Editing an antibody Fv against a RelE/ParE family toxin

The starting design is an antibody Fv modelled against a loop and two helices of its target, a RelE/ParE family toxin from a type II toxin-antitoxin system of Verrucomicrobiota.

Target: MREIVFYESDLGNKPVEEFLDNLDPAPRAKVVRTLELLRAQHIVPSKFWQKLSGTNLWELRVEYAGNIYRLLAATAKGNRVILVHGFQKKSQKTPRQDMEIAEQRQKGYLQTHGYL

Starting design: VH: EVQLQESGPSLVKPSQTLSLTCSVTGDSVTSGYWSWIRKFPGNKLEYMGYINEDGGTRYHPSLKSRISITRDTSKNQHYLQLSSVTTEDTATYYCANRGYDYWGEGTLVTVSA VL: DIVLTQSPATLSVTPGDSVSLSCRASQSVIRDFHWYQQKSHESPRLLIKYASIRTSGIPSRFSGSGSGTDFTLSINSVETEDFGMYFCQQINKFPATFGGGTKLEIK

The predicted pose of the binder on its target:
Amino acid sequence: MREIVFYESDLGNKPVEEFLDNLDPAPRAKVVRTLELLRAQHIVPSKFWQKLSGTNLWELRVEYAGNIYRLLAATAKGNRVILVHGFQKKSQKTPRQDMEIAEQRQKGYLQTHGYL
Amino acid sequence: EVQLQESGPSLVKPSQTLSLTCSVTGDSVTSGYWSWIRKFPGNKLEYMGYINEDGGTRYHPSLKSRISITRDTSKNQHYLQLSSVTTEDTATYYCANRGYDYWGEGTLVTVSA
Amino acid sequence: DIVLTQSPATLSVTPGDSVSLSCRASQSVIRDFHWYQQKSHESPRLLIKYASIRTSGIPSRFSGSGSGTDFTLSINSVETEDFGMYFCQQINKFPATFGGGTKLEIK
Repeated sequence: MREIVFYESDLGNKPVEEFLDNLDPAPRAKVVRTLELLRAQHIVPSKFWQKLSGTNLWELRVEYAGNIYRLLAATAKGNRVILVHGFQKKSQKTPRQDMEIAEQRQKGYLQTHGYL
Repeated sequence: EVQLQESGPSLVKPSQTLSLTCSVTGDSVTSGYWSWIRKFPGNKLEYMGYINEDGGTRYHPSLKSRISITRDTSKNQHYLQLSSVTTEDTATYYCANRGYDYWGEGTLVTVSA
Repeated sequence: DIVLTQSPATLSVTPGDSVSLSCRASQSVIRDFHWYQQKSHESPRLLIKYASIRTSGIPSRFSGSGSGTDFTLSINSVETEDFGMYFCQQINKFPATFGGGTKLEIK
């Protein structure tokens, strides 16, 4: 099974946890259930979980009431999925700004844990 | 609701150790990061350091030789000690939680002869 | 340490005006960036977290934007209760650092 890890800054802050805590209860519950699917299932439908082309990032996509909630993640040894960025956008494309945030946090995590 | 309250002496002599207590209610001192921040005269804020969930600490490099942050889980308190104080350590001292959405009321500490 | 430079140092406005406060970081802090209000003799009040997320209970006239090195706090139609000091903070790299503040005062 996968280990879901929330990215933690140098100061102990967890921006993805904060993103989830700021969601209304209903969409938050759906994101949490989808994260449990990702943790527990060997095969996850691609509509929920995709590798982003041209990157080393993955995206969890959750639709609720016409909104798309997205969690960007890095993968690491030990079946770890590190949630590095959360955002809500209606567009199909992941905006460049959100990609850059996720990539910078991924780089920081991998350097701190000796993978780079 | 989380509440934080600083307590300790308001006047400390140079070369002494400043000791402050942060009392926490509504959360556990072992469930997150707990920070000390101070505000100097002239509105300059300085992050001093933290104690994390496991009791690990990290300190501002300029304070590293003089600062200690500890906790007592049975009292649900964490503590700041700053040794060898000078008049430049005169400030209002705050404790805050990980998310910075809860701060203590602050306590003014004056260092003077 | 990451230096945060706030501008302007003072804003004098009439209630009802809309204003923008600027904060610039000496290197990228991504969106690991907060805004605070501090009134006289009070502790800092977290307004905006992670550059753009309003804290619970903060009026919608407050908004934040920016990423990387340039950040803006906007107050749409300033109210009399909004006067006071505003600080920015980065939480990307230890130690956390704060800007020097912007004073919002009545004209």

Numbering is sequential along each chain. H: and L: mark the binder's heavy and light chains, and target residues have no prefix. All structures here are predicted, and every verdict on binding is computed from them rather than measured.

On the target loop, L11 lies among H:Y33, H:Y47, L:I91, L:F94 and L:A96, while H:R58 forms a salt bridge with D10 and H:R98 rests against G12 and N13. L:K49, L:Y50 and L:I53 meet the helix bearing P15, E18 and N22. On the other helix, L:I30 and L:R31 touch I101, and L:D32 pairs with R105. Each variant is made from the best design so far, the incumbent, and compared with it.

The edit L:Y50R replaces a CDR-L2 tyrosine that lies against P15 and E18. Its predicted effect on binding, judged against the incumbent, is a reduction. The variant cannot be placed reliably on the target. Arginine might complement the charge of E18, but a flat ring probably suits the proline surface better.

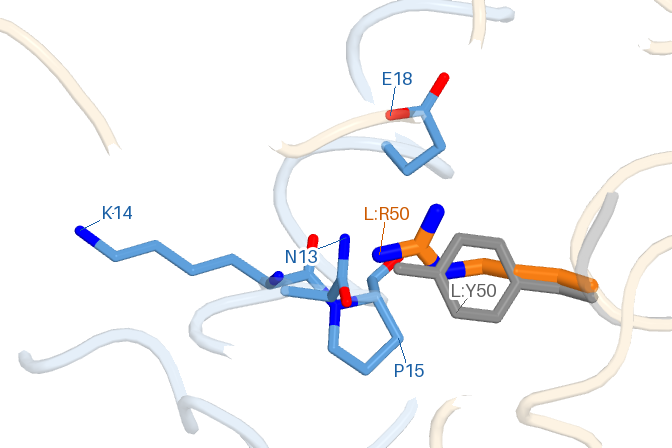
L:Y50R, laid onto the earlier design's pose, with the old side chain gray, the new one orange and target residues N13, K14, P15 and E18 blue. Each close-up shows one of several predicted models, with close polar atoms joined by dashes; the text counts only contacts that most of the models share.

In CDR-H3, H:G99D adds an acidic side chain where glycine only grazes N13. Owing to this edit, the modelled complex strengthens, and the variant becomes the incumbent. The aspartate hydrogen bonds to N13, a gain that seems to outweigh its nearness to the similarly charged E18.

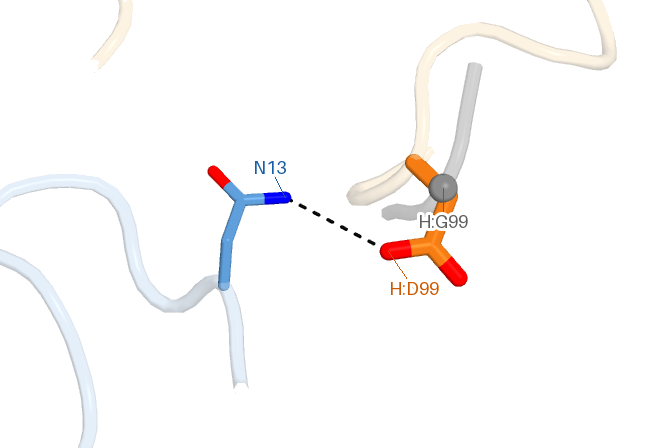
H:G99D beside target residue N13.

Next door, H:Y100F removes the hydroxyl from a tyrosine in faint contact with L11 and N13. Against the target, this variant is predicted to perform worse than the incumbent. Phenylalanine keeps those faint contacts, but L:I30 loses its packing against R105, as does L:I91 against L11. The hydroxyl may help position the light chain indirectly.

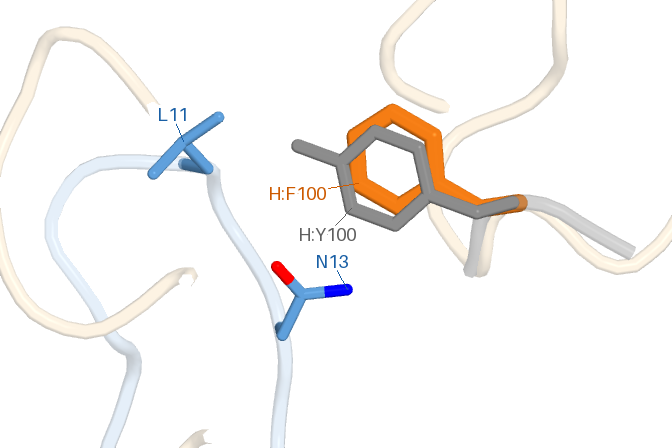
H:Y100F with target residues L11 and N13.

The framework edit L:K49F replaces a lysine that lies along E18 and forms a salt bridge with it. With L:K49F, predicted binding weakens sharply, and no dependable arrangement of the complex emerges. A phenyl ring cannot pair with a carboxylate, so the lost charge is a likely cause.

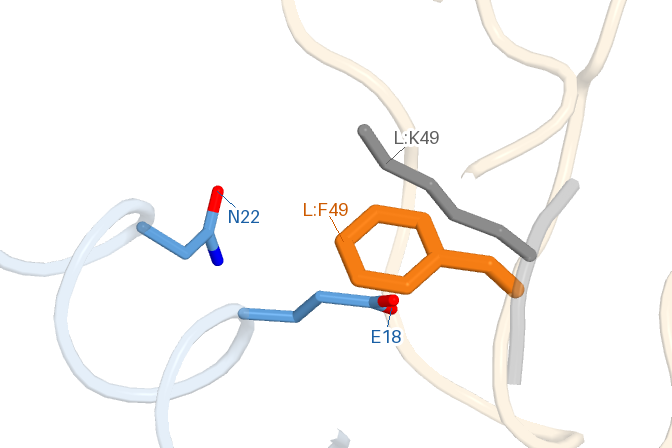
L:K49F with target residues E18 and N22.

In CDR-H2, H:Y50G removes a side chain that, in the incumbent, touches L11 and hydrogen bonds to the backbone of D10. The computed effect on binding is a large reduction, and the binder's placement becomes uncertain. Glycine supplies neither ring nor hydroxyl and probably leaves a gap beside L11.

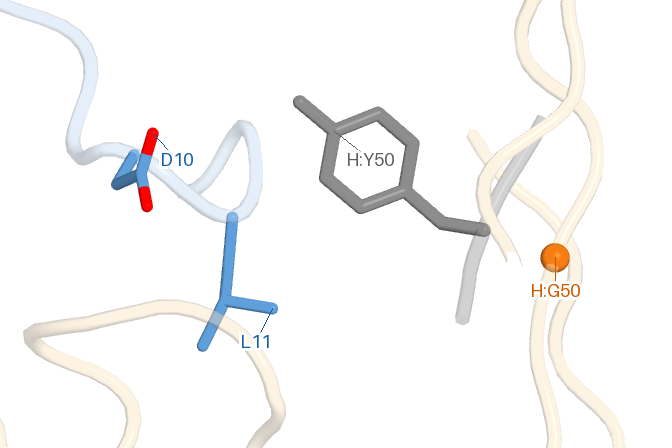
H:Y50G with target residues D10 and L11.

The edit L:I91L moves the branch point of a CDR-L3 side chain nestled against L11 and N13. Owing to this edit, the complex is expected to weaken greatly. The model settles on no trustworthy position for the binder. Since the two isomers are similarly hydrophobic, shape appears to matter here.

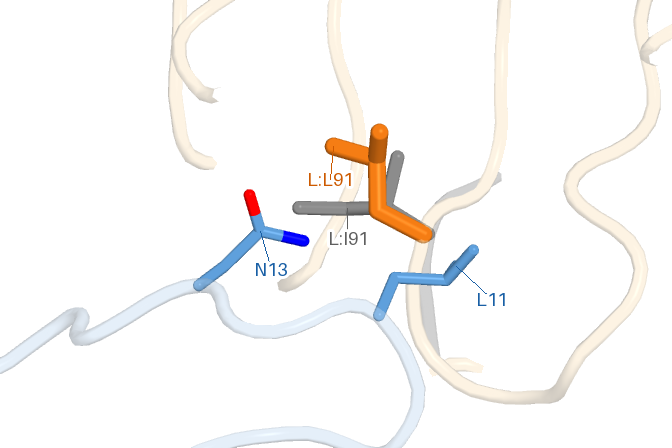
L:I91L beside target residues L11 and N13.

The edit H:Y50D puts aspartate in place of the tyrosine that meets L11 and the D10 backbone. This variant is predicted to perform far worse than the incumbent, and its docking is unresolved. A short carboxylate would cover leucine poorly, cannot donate a hydrogen bond and may repel D10.

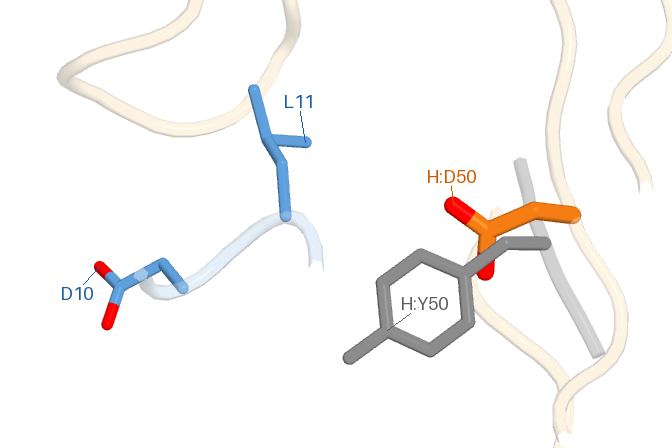
H:Y50D with target residues D10 and L11.

In CDR-H3, H:R98S shortens an arginine that contacts G12 and N13, bonds to N13 through its backbone and, in the incumbent, forms a salt bridge with E17 while lying near the positive K14. With H:R98S, modelled binding falls steeply, leaving no reliable view of the interface. Any relief from repulsion by K14 is apparently small beside the lost packing and charge pairing.

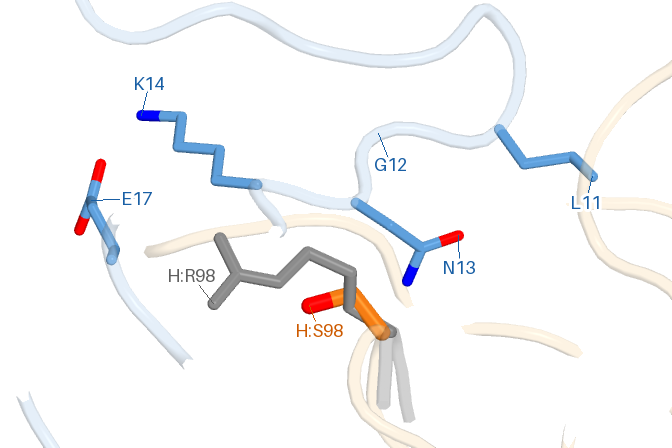
H:R98S with target residues L11, G12, N13, K14 and E17.

The edit L:I53V trims one carbon from the CDR-L2 isoleucine that rests on N22. Its effect on predicted binding is a reduction. Valine makes no consistent contact with the target, and L:I30 loses its packing against R105. The shorter side chain probably cannot reach the helix.

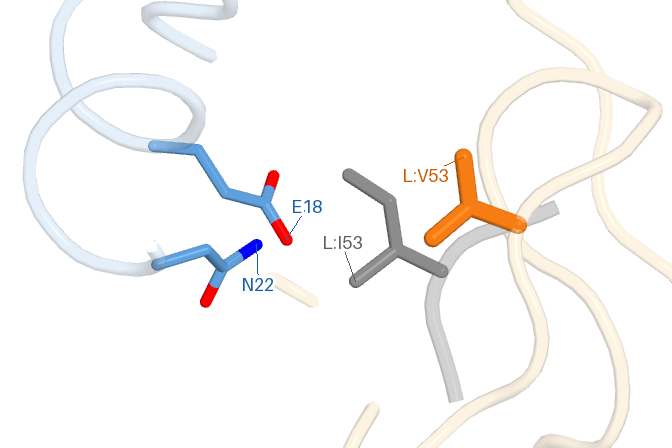
L:I53V with target residues E18 and N22.

In CDR-L3, L:F94W enlarges an aromatic ring that presses against L11. Owing to this edit, the computed complex weakens severely, and the binder's orientation is left in doubt. The bulkier indole may crowd the space around the leucine.

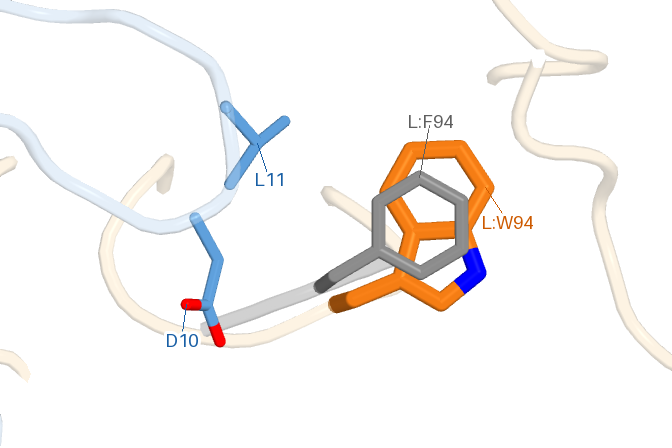
L:F94W with target residues D10 and L11.

In the same loop, L:A96L enlarges an alanine that also contacts L11. Against the target, this variant is predicted to outperform the incumbent, and it is carried forward. The new leucine only brushes L11. Elsewhere, L:Y50 gains packing against N13 and a hydrogen bond to the K14 backbone, H:Y33 trades its contacts with E8 for a bond to the D10 backbone, and H:Y47 leaves L11. The benefit may therefore come from a reseating of the interface.

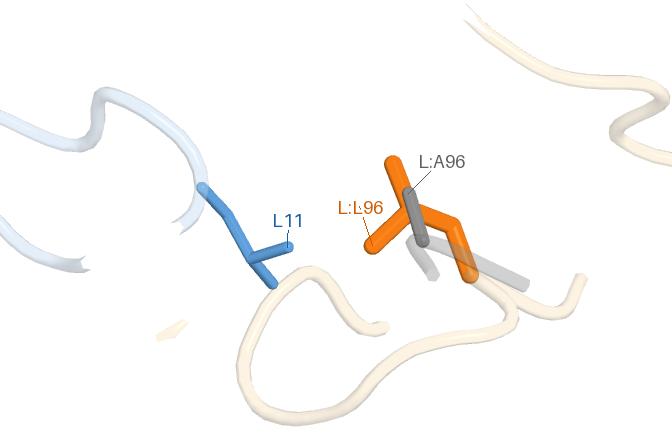
L:A96L beside target residue L11.

The edit L:I53L reshapes the CDR-L2 isoleucine, which now touches both E18 and N22. With L:I53L, predicted binding improves, and the edit is kept. Leucine retains both contacts, and the backbone of L:R54 gains a hydrogen bond to N22. H:Y33 loses its bond to D10, while H:E53 no longer sits close to the like charge of E8. Together with the valine result, this suggests that the position needs reach, and that leucine's shape lets the neighbouring backbone approach N22.

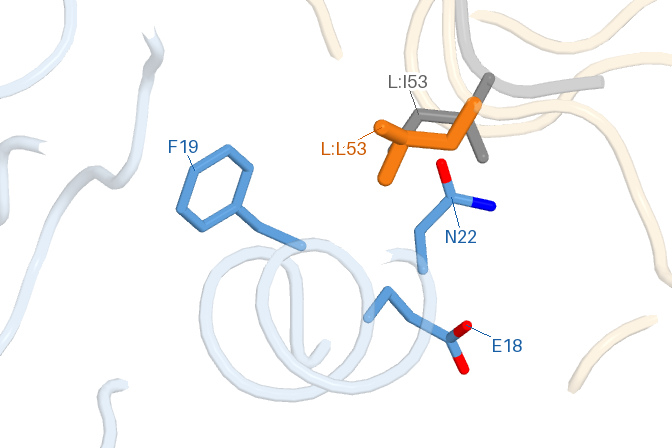
L:I53L with target residues E18, F19 and N22.

The edit H:Y50R replaces the CDR-H2 tyrosine, which in this incumbent only skims D10 and L11. Judged against the incumbent, the expected effect on binding is a large reduction. Arginine does hydrogen bond to the L11 backbone, so the contacts alone do not explain the loss. As with glycine and aspartate, the missing ring may have supported the site's shape.

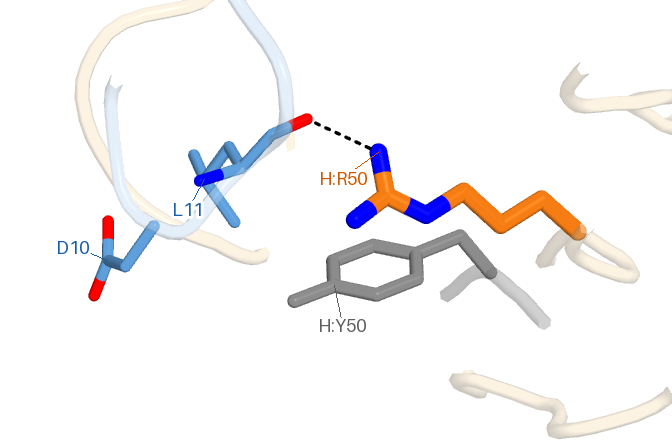
H:Y50R with target residues D10 and L11.

In CDR-L1, L:R31Q exchanges an arginine lying against I101 for a neutral amide. Owing to this edit, the predicted complex strengthens, and the variant becomes the incumbent. Glutamine rests on I101 too, so the contacts offer no clear explanation. Shedding positive charge beside a hydrophobic side chain is one possibility.

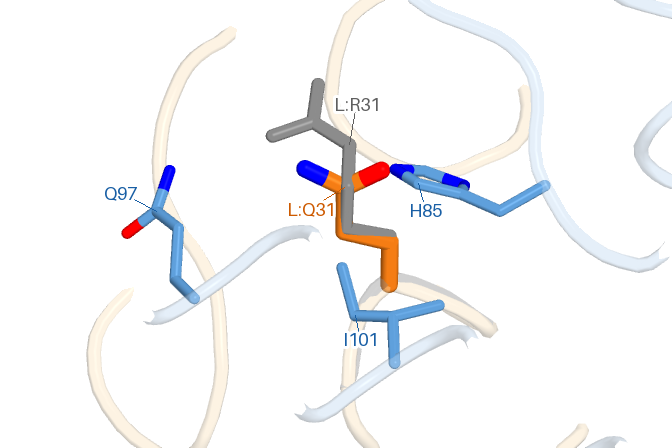
L:R31Q with target residues H85, Q97 and I101.

The edit L:N92Q lengthens a CDR-L3 amide in glancing contact with L11. This variant is predicted to perform about on par with the incumbent, which stays in place. Glutamine brushes Q104 as well as L11, but both contacts seem too light to matter.

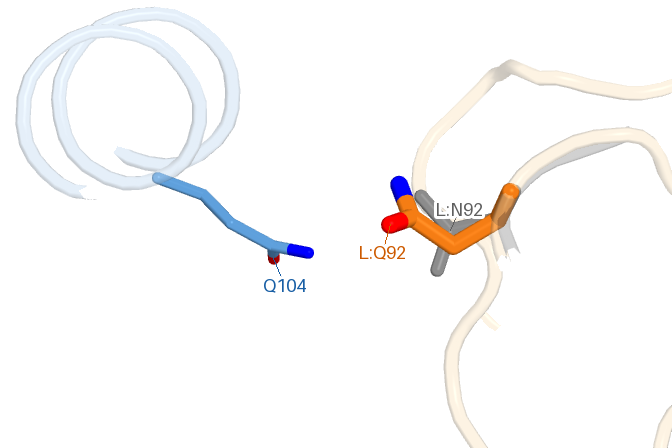
L:N92Q beside target residue Q104.

The best design overall carries H:G99D + L:A96L + L:I53L + L:R31Q. Its interface is modelled with confidence, and its predicted binding is far better than that of the starting design.

Final design: VH: EVQLQESGPSLVKPSQTLSLTCSVTGDSVTSGYWSWIRKFPGNKLEYMGYINEDGGTRYHPSLKSRISITRDTSKNQHYLQLSSVTTEDTATYYCANRDYDYWGEGTLVTVSA VL: DIVLTQSPATLSVTPGDSVSLSCRASQSVIQDFHWYQQKSHESPRLLIKYASLRTSGIPSRFSGSGSGTDFTLSINSVETEDFGMYFCQQINKFPLTFGGGTKLEIK

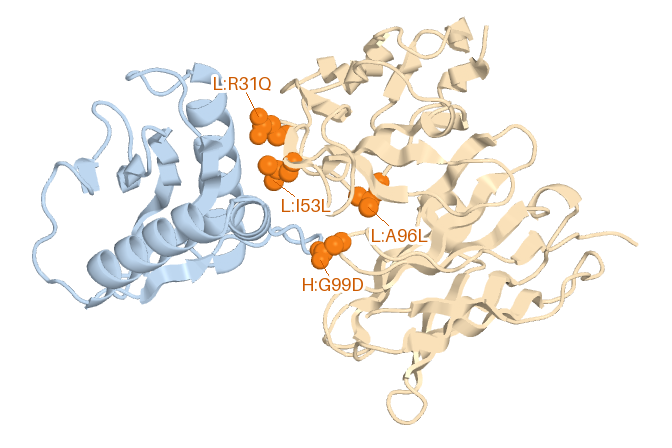
The final complex, with the target pale blue, the binder pale orange and the side chains that differ from the start as orange spheres.

On the target loop, the predictions favor a closely fitted hydrophobic surface around L11 and N13, with tyrosine at H:33 and H:50, phenylalanine at L:94 and isoleucine at L:91. Leucine at L:96 and tyrosine at H:100 are also preferred, probably for indirect reasons. CDR-H3 fares best with arginine at H:98 and aspartate at H:99, although their hydrogen bonds to N13 do not persist in the final model.

Along the helices, the predictions favor tyrosine at L:50 over P15, leucine at L:53 reaching E18 and N22, and L:I30 with a neutral glutamine at L:31 against I101. Salt bridges join H:R58 to D10, L:K49 to E18 and L:D32 to R105, though of these only the lysine is tested by an edit. The models argue against removing that charge, replacing the ring of H:Y50 or L:Y50, shortening H:98 or L:53, rebranching L:91 or enlarging L:94.